# A nanobody against a DUF433 protein, one step at a time

The target is a DUF433 domain-containing protein from unclassified Casjensviridae, possibly one domain of it: MTEPLVTIQDVRSAGFCVPGIKRVCASYNLDLRALVKTGLPLNEVEAINDIHVQRVVTKTKERIAHGEQ

The binder is a 124-residue nanobody, starting from: QVQLVESGGGLVQAGGSLRLSCAASGFTDSIFNYAWFRRAPGKEREFVAAIMLLLEDTFYTDSVKGRFTISRDHAKNTVSLQMNSLRPEDTAVYYCAASNSFLRVSSVSDVDYWGQGTRVTVSA

Predicted complex (target, then binder):
């Protein structure tokens, strides 16, 4: 896999609850099943102009960088 | 901060049916999973069924597959366990359980919130 993925773990780390996850996916036409099962391409999620979605993108980038702990 | 209250237990003859309900209150938006566990006399609490709320996937312990159905009523914020074809070995106190983790609930260590339990007795 050469392209980074946003995962459900990243969404959870960004503080989303179940109703919130469903609402965001519906609002931006994101595939909820794909998010849960495999992940969504980071480049597609990063293009969304939404501050709550950008928090998810930040978590993905931190995880990929192996979280400067 | 999350309270779970079970109902629907009772005495039933083998082959009969019961429907258990679990009402959740408090900060329930944090919950990703609901489950049912049971504790038979003289035994440890064991997993029965779970529902994961994002995709509504369900899981069952082998001994209840095909007989029990877990379901969620989003409007009433309740979880139910429909128990059909009951057997004496299903006799137990049944507990509603909830978890803040998106991971599948399969053991007592996965549970963040417990109900007080409802007794089910299945007579021969």
């Amino acid at each position: 896999m050469t392209e980074p993925l946003v995962t459900i773990q990243d969404v959870r780390s960004a503080g989303f609850c179940v109703p919130g996850i469903k609402r965001v996916c519906a609002s931006y036409n994101l595939d909820l099943r794909a998010l849960v099962k495999t992940g969504l391409p980071l480049n597609e999620v990063e293009a969304i102009n939404d501050i709550h979605v950008q928090r998810v993108v930040t978590k993905t980038k931190e995880r990929i960088a192996h979280g400067e702990q | 901060q999350v309270q779970l209250v079970e109902s629907g237990g009772g005495l039933v003859q083998a082959g009969g049916s019961l429907r258990l309900s679990c009402a959740a209150s408090g900060f329930t938006d944090s919950i990703f999973n609901y489950a049912w566990f049971r504790r038979a006399p003289g035994k440890e609490r064991e997993f029965v069924a779970a529902i994961m709320l994002l995709l509504e996937d369900t899981f069952y312990t082998d001994s209840v597959k095909g007989r029990f159905t877990i379901s969620r009523d989003h409007a009433k914020n309740t979880v139910s366990l429909q128990m059909n074809s009951l057997r004496p070995e299903d006799t137990a106190v049944y507990y509603c359980a909830a978890s803040n983790s998106f991971l599948r609930v399969s053991s007592v260590s996965d549970v963040d919130y417990w109900g007080q339990g409802t007794r089910v007795t299945v007579s021969a």

The site is mostly helical. The target offers nonpolar side chains (Ile8, Val18, Ile21, Leu32, Val36), basic ones (Arg12, Lys22, Arg33, Lys37) and a loop bearing Cys17. All three binding loops of the nanobody, CDR1 to CDR3, touch it. Numbering runs sequentially along each chain, without an antibody scheme.

Every structure and binding effect here is computed, not measured. Each step changes the best design so far, called the reference.

## CDR2 beside target Val18

Step 1 makes L53V and L54D, and the predicted binding verdict is strongly unfavorable. In the reference, binder Leu54 nestles against target Ile8, Val18, Ile21 and Val36. The variant has no reliable placement. Burying aspartate's charge there is a plausible cause, though the pair cannot prove it.

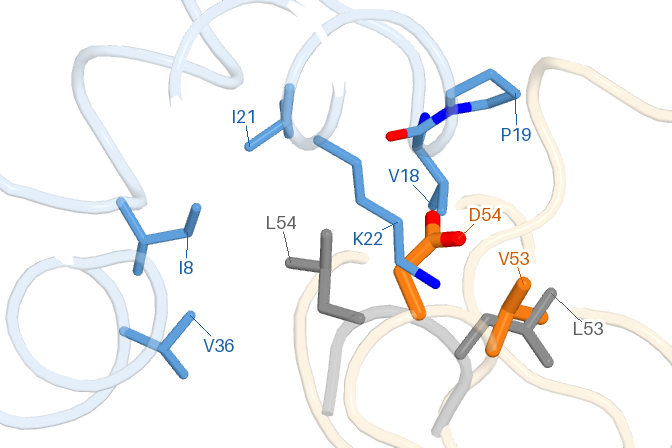
L53V and L54D overlaid on the earlier pose near target Ile8, Val18, Ile21 and Val36, with old side chains gray, new ones orange and target residues blue. Dashes in these pictures mark polar contacts in a single prediction; the description keeps to bonds found in a majority of the models.

In step 2, L53V alone leaves the modelled hold about as it was. Valine still touches target Val18 but loses the backbone hydrogen bond to target Lys22, while binder Asp29 gains a backbone bond to target Val18 and contact with Pro19. This points to L54D as the main problem in step 1. The start remains the reference.

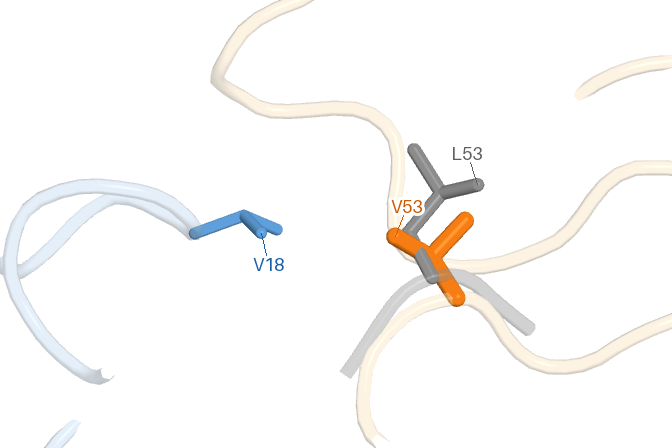
L53V beside target Val18.

## CDR1 and its neighboring loops

With F32R and L55V in step 3, the predicted hold loosens sharply. Binder Phe32 normally covers target Arg12, Cys17, Val18 and Ile21, and binder Leu55 meets target Leu32, Arg33 and Val36. No dependable pose emerges, so repulsion from Arg12 and lost nonpolar coverage are only candidate explanations.

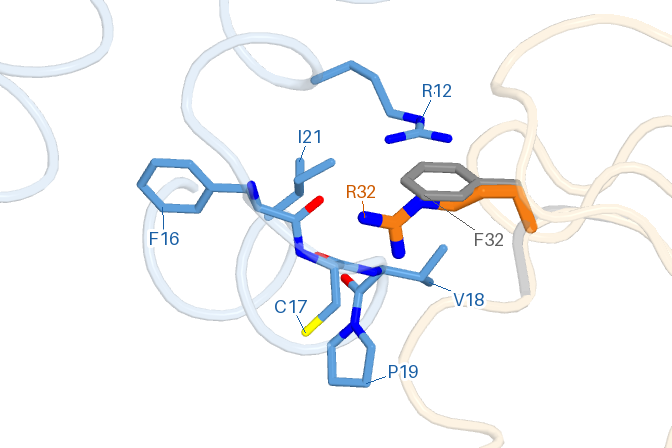
F32R overlaid on the earlier pose near target Arg12, Cys17, Val18 and Ile21.

For D29W in step 4, the computed verdict is neutral. Tryptophan rests on target Cys17 just as aspartate does, so its large ring appears to add little. The change is not kept.

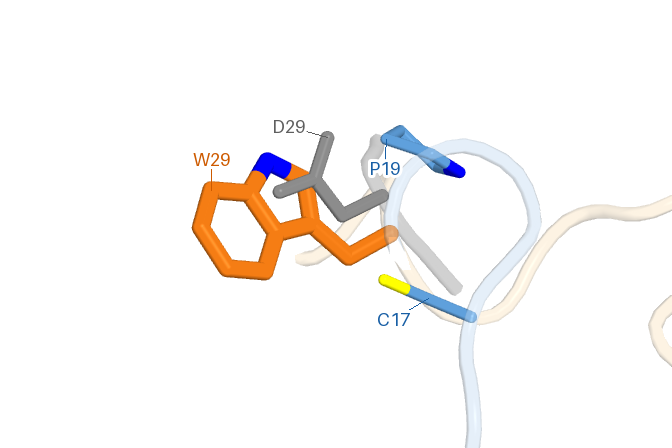
D29W beside target Cys17 and Pro19.

In step 5, F32M and F102L leave the predicted hold tighter. Binder Met32 keeps target Arg12 and Val18 but gives up Cys17 and Ile21. In CDR3, Leu102 meets target Ile8, Gln9 and Arg12, as phenylalanine does. These contacts do not explain the gain. Both changes enter the reference.

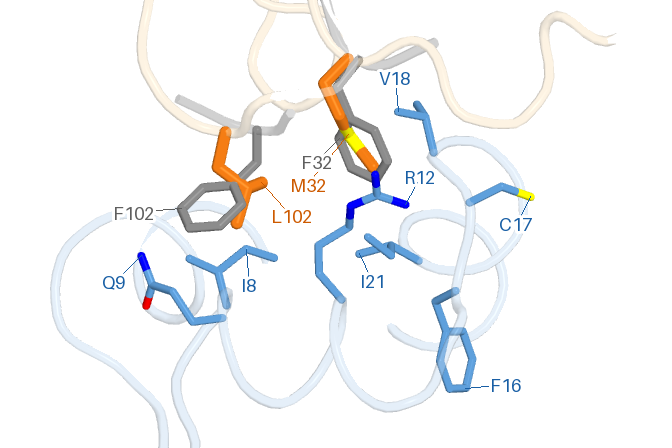
F32M and F102L near target Ile8, Gln9, Arg12 and Val18.

With M32F in step 6, the modelled hold tightens. The restored ring reaches target Ile21 again and probably fills this nonpolar patch better than flexible methionine. This becomes the reference. It differs from the start only by F102L, which isolates that change as helpful.

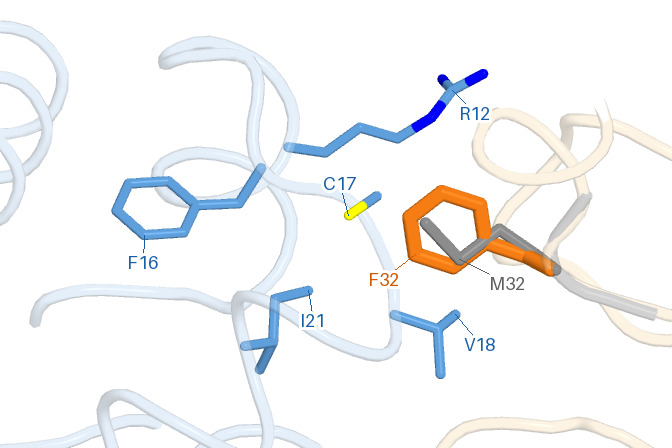
M32F near target Arg12, Val18 and Ile21.

## CDR3 and CDR2 along the helices

Step 7 makes N100Y and L102V, and the predicted verdict is unfavorable. Binder Tyr100 keeps the backbone hydrogen bond to target Arg12, but the shorter Val102 loses target Gln9. A salt bridge from binder Glu56 to target Lys22 also disappears. Either change could be responsible, and neither is kept.

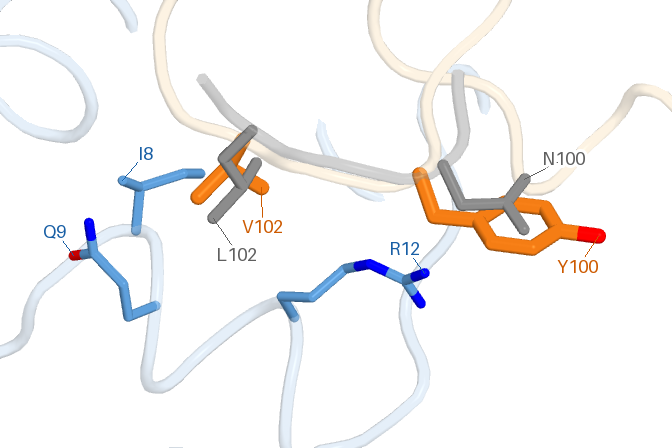
N100Y and L102V near target Ile8, Gln9 and Arg12.

In step 8, L55Y and N100D leave the computed hold far looser. The variant cannot be placed with confidence. Tyrosine may be too bulky for leucine's seat on target Leu32, Arg33 and Val36, but its effect cannot be separated from the new charge at binder position 100.

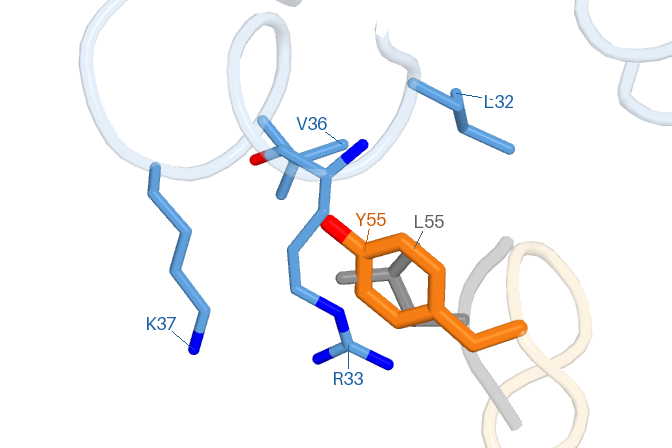
L55Y near target Leu32, Arg33, Val36 and Lys37.

## Around target Val18 and Arg12

With L53D in step 9, the predicted hold loosens greatly. Aspartate retains the backbone bond to target Lys22 but leaves Val18. New contacts, binder Leu54 with target Lys22 and binder Asp57 with target Arg33, do not compensate. Since valine is tolerated here, position 53 seems to need a nonpolar side chain, even with a lysine nearby.

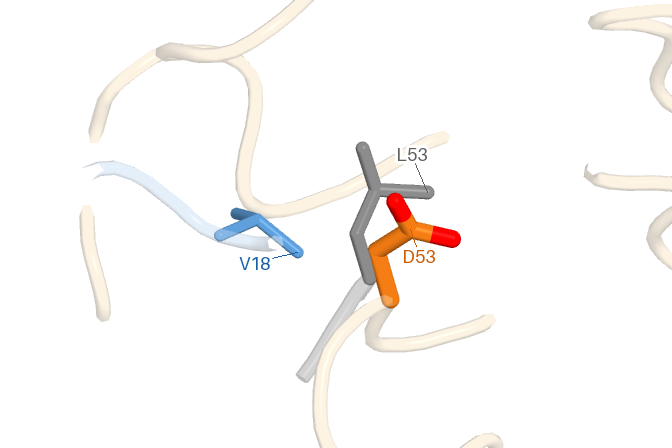
L53D beside target Val18.

For S30N and L53V in step 10, the modelled verdict is favorable. Binder Ser30 has no steady partner, whereas the longer Asn30 hydrogen-bonds to target Arg12. Val53 repeats the exchange of step 2: its backbone bond to target Lys22 goes, and binder Asp29 engages target Val18 and Pro19. Binder Phe32 regains target Cys17, while binder Glu56 loses its salt bridge.

Because L53V alone is neutral in the starting design, Asn30 is the likelier contributor, although S30N is not tested alone. Both changes join the reference.

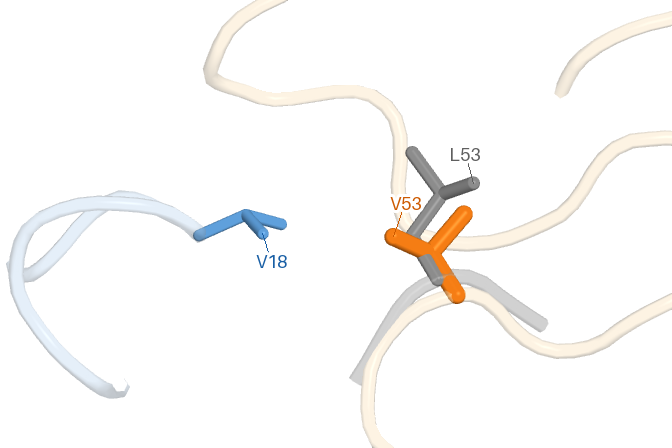
L53V beside target Val18.

In step 11, L54E and L102W leave the expected hold much looser. There is no trustworthy pose to inspect. Glutamate would put a charge on the target's nonpolar patch, as aspartate would in step 1, and tryptophan may crowd the space beside target Ile8.

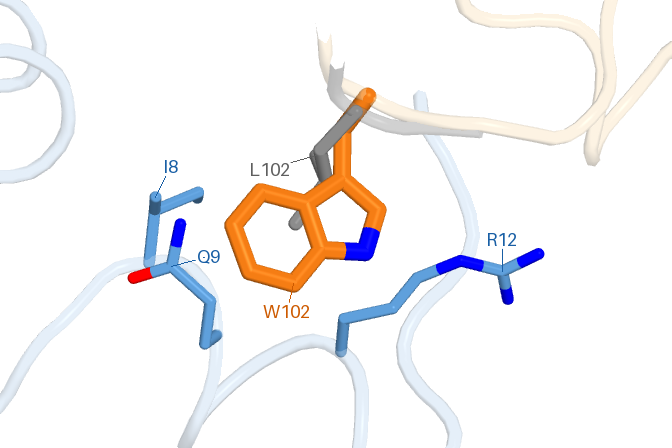
L102W overlaid on the earlier pose near target Ile8, Gln9 and Arg12.

## The aspartates of CDR2 and CDR1

With D57A in step 12, the predicted hold loosens drastically. Binder Asp57 forms a salt bridge with target Lys37, while alanine makes no lasting contact, so this charge pair appears important. Compare step 9: aspartate seems useful opposite a lysine's charge and costly where it replaces nonpolar contact.

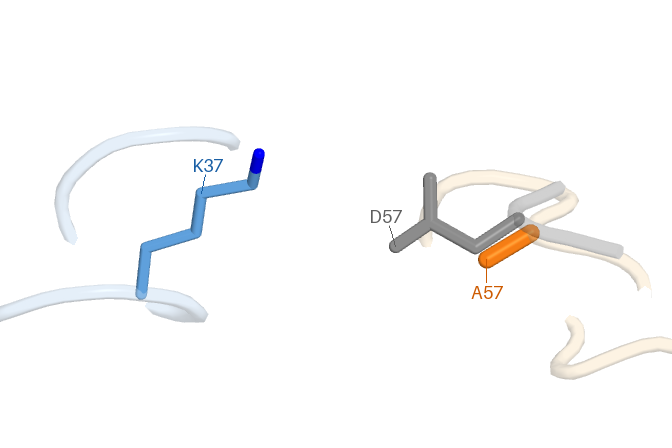
D57A beside target Lys37.

For D29T in step 13, the computed verdict is unfavorable. Threonine preserves the contacts with target Cys17 and Pro19 and the backbone bond to Val18, so contacts do not explain the decline. Lost charge is not a sufficient answer either, since uncharged tryptophan is tolerated in step 4.

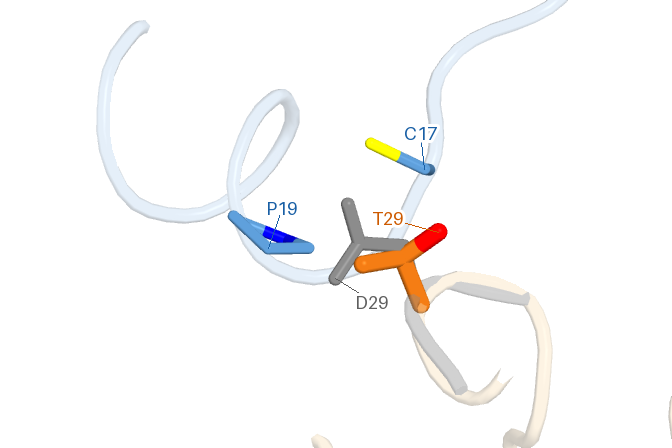
D29T beside target Cys17 and Pro19.

## The surface from target Ile8 to Ile21

In step 14, L102W leaves the modelled hold looser. Tryptophan still meets target Ile8, Gln9 and Arg12, but binder Asn100 loses its backbone bond to Arg12 and binder Phe32 loses target Cys17. Together with leucine's advantage over phenylalanine, this suggests that aromatic bulk fits poorly here. The larger drop in step 11 implies an added cost from L54E.

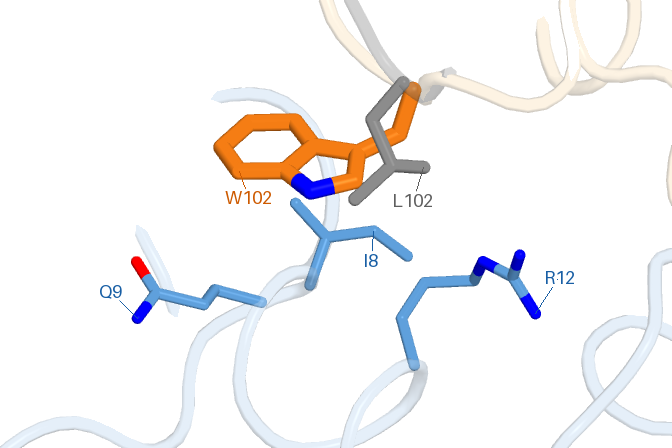
L102W near target Ile8, Gln9 and Arg12.

With N30Q and L54M in step 15, the predicted hold loosens sharply. Binder Gln30 still hydrogen-bonds to target Arg12. Met54 keeps leucine's partners and adds target Lys22 and Leu32, while binder Phe32 loses target Cys17. The contacts hardly account for so large a drop. Both new side chains are more flexible and may cost more to fix in place.

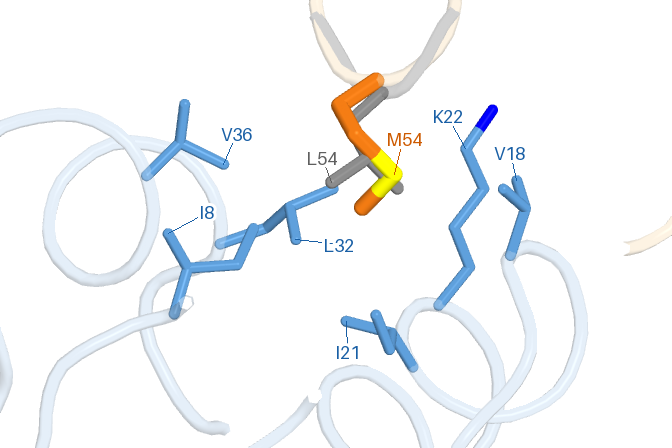
L54M near target Ile8, Val18, Ile21, Lys22, Leu32 and Val36.

Step 16 makes D29W and L102Q, and the computed verdict is strongly unfavorable. Binder Trp29 loses target Pro19, and Gln102 retains only target Ile8. Binder Phe32 and Val53 part from target Cys17 and Val18 respectively, although binder Asp57 gains a salt bridge to target Arg33. Polar glutamine may replace leucine poorly, but Trp29 could also matter in this background.

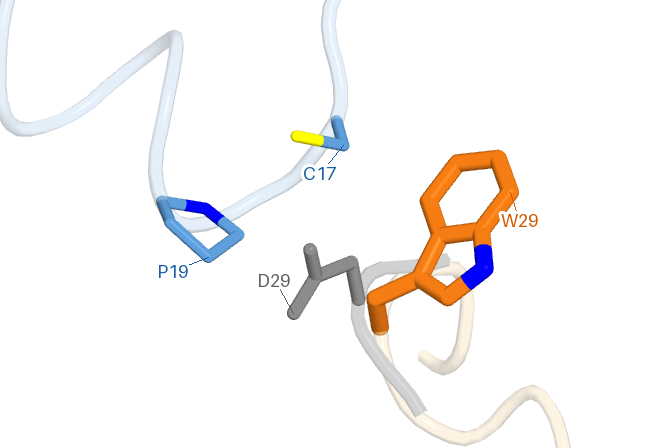
D29W beside target Cys17 and Pro19.

In step 17, F32W and L102V leave the predicted hold far looser. Binder Val102 keeps leucine's partners, and Trp32 extends to target Ile8. Binder Leu54 trades target Ile8 and Val18 for Lys22 and Leu32, and binder Leu55 loses target Lys37. The larger ring may push Leu54 out of place, though valine could share the cost.

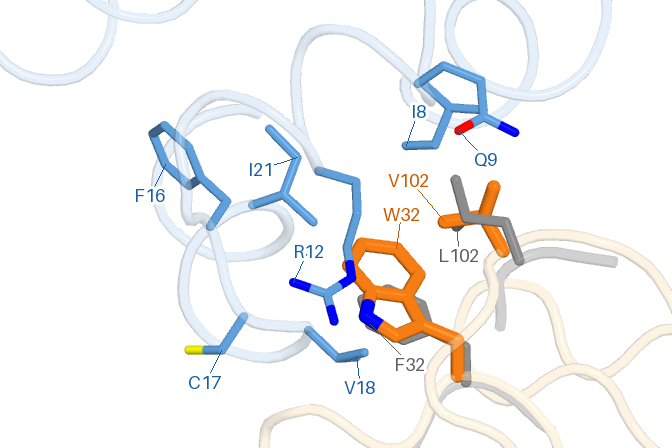
F32W and L102V near target Ile8, Arg12, Val18 and Ile21.

## The whole interface

The best design of the series is the reference from step 10: QVQLVESGGGLVQAGGSLRLSCAASGFTDNIFNYAWFRRAPGKEREFVAAIMVLLEDTFYTDSVKGRFTISRDHAKNTVSLQMNSLRPEDTAVYYCAASNSLLRVSSVSDVDYWGQGTRVTVSA

It carries S30N, L53V and F102L and is predicted to bind far better than the start, with moderate confidence in the modelled interface.

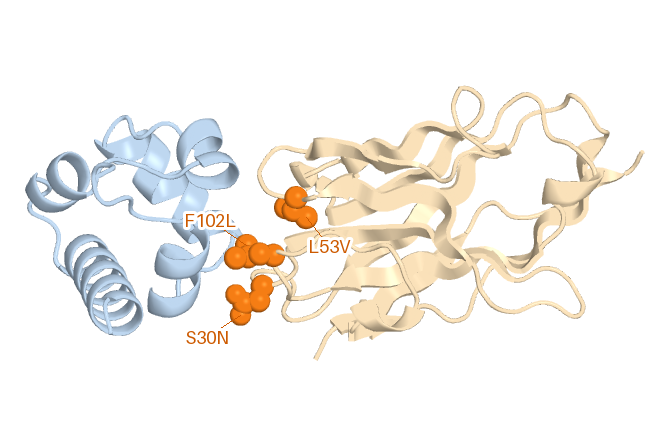
The final complex, with the target pale blue, the binder pale orange and side chains that differ from the start as orange spheres.

The predictions favor a binder with a closely sized nonpolar center: Phe32 and Leu54 over target Val18 and Ile21, valine or leucine at position 53, and Leu102 against target Ile8, Gln9 and Arg12. Binder Leu55 extends this surface toward target Val36, though it is only varied in pairs.

Around that center they favor polar partners for the target's basic residues: binder Asp57 for Lys37, and binder Asn30, along with the backbone bond from Asn100, for Arg12. At binder position 29, aspartate is preferred to threonine.

They argue against acidic side chains at binder positions 53 and 54, aromatic rings at 102 and removal of the Asp57 charge. Methionine, and less certainly arginine or tryptophan, is a poor substitute for binder Phe32. On this target, predicted binding seems to reward fit more than extra reach.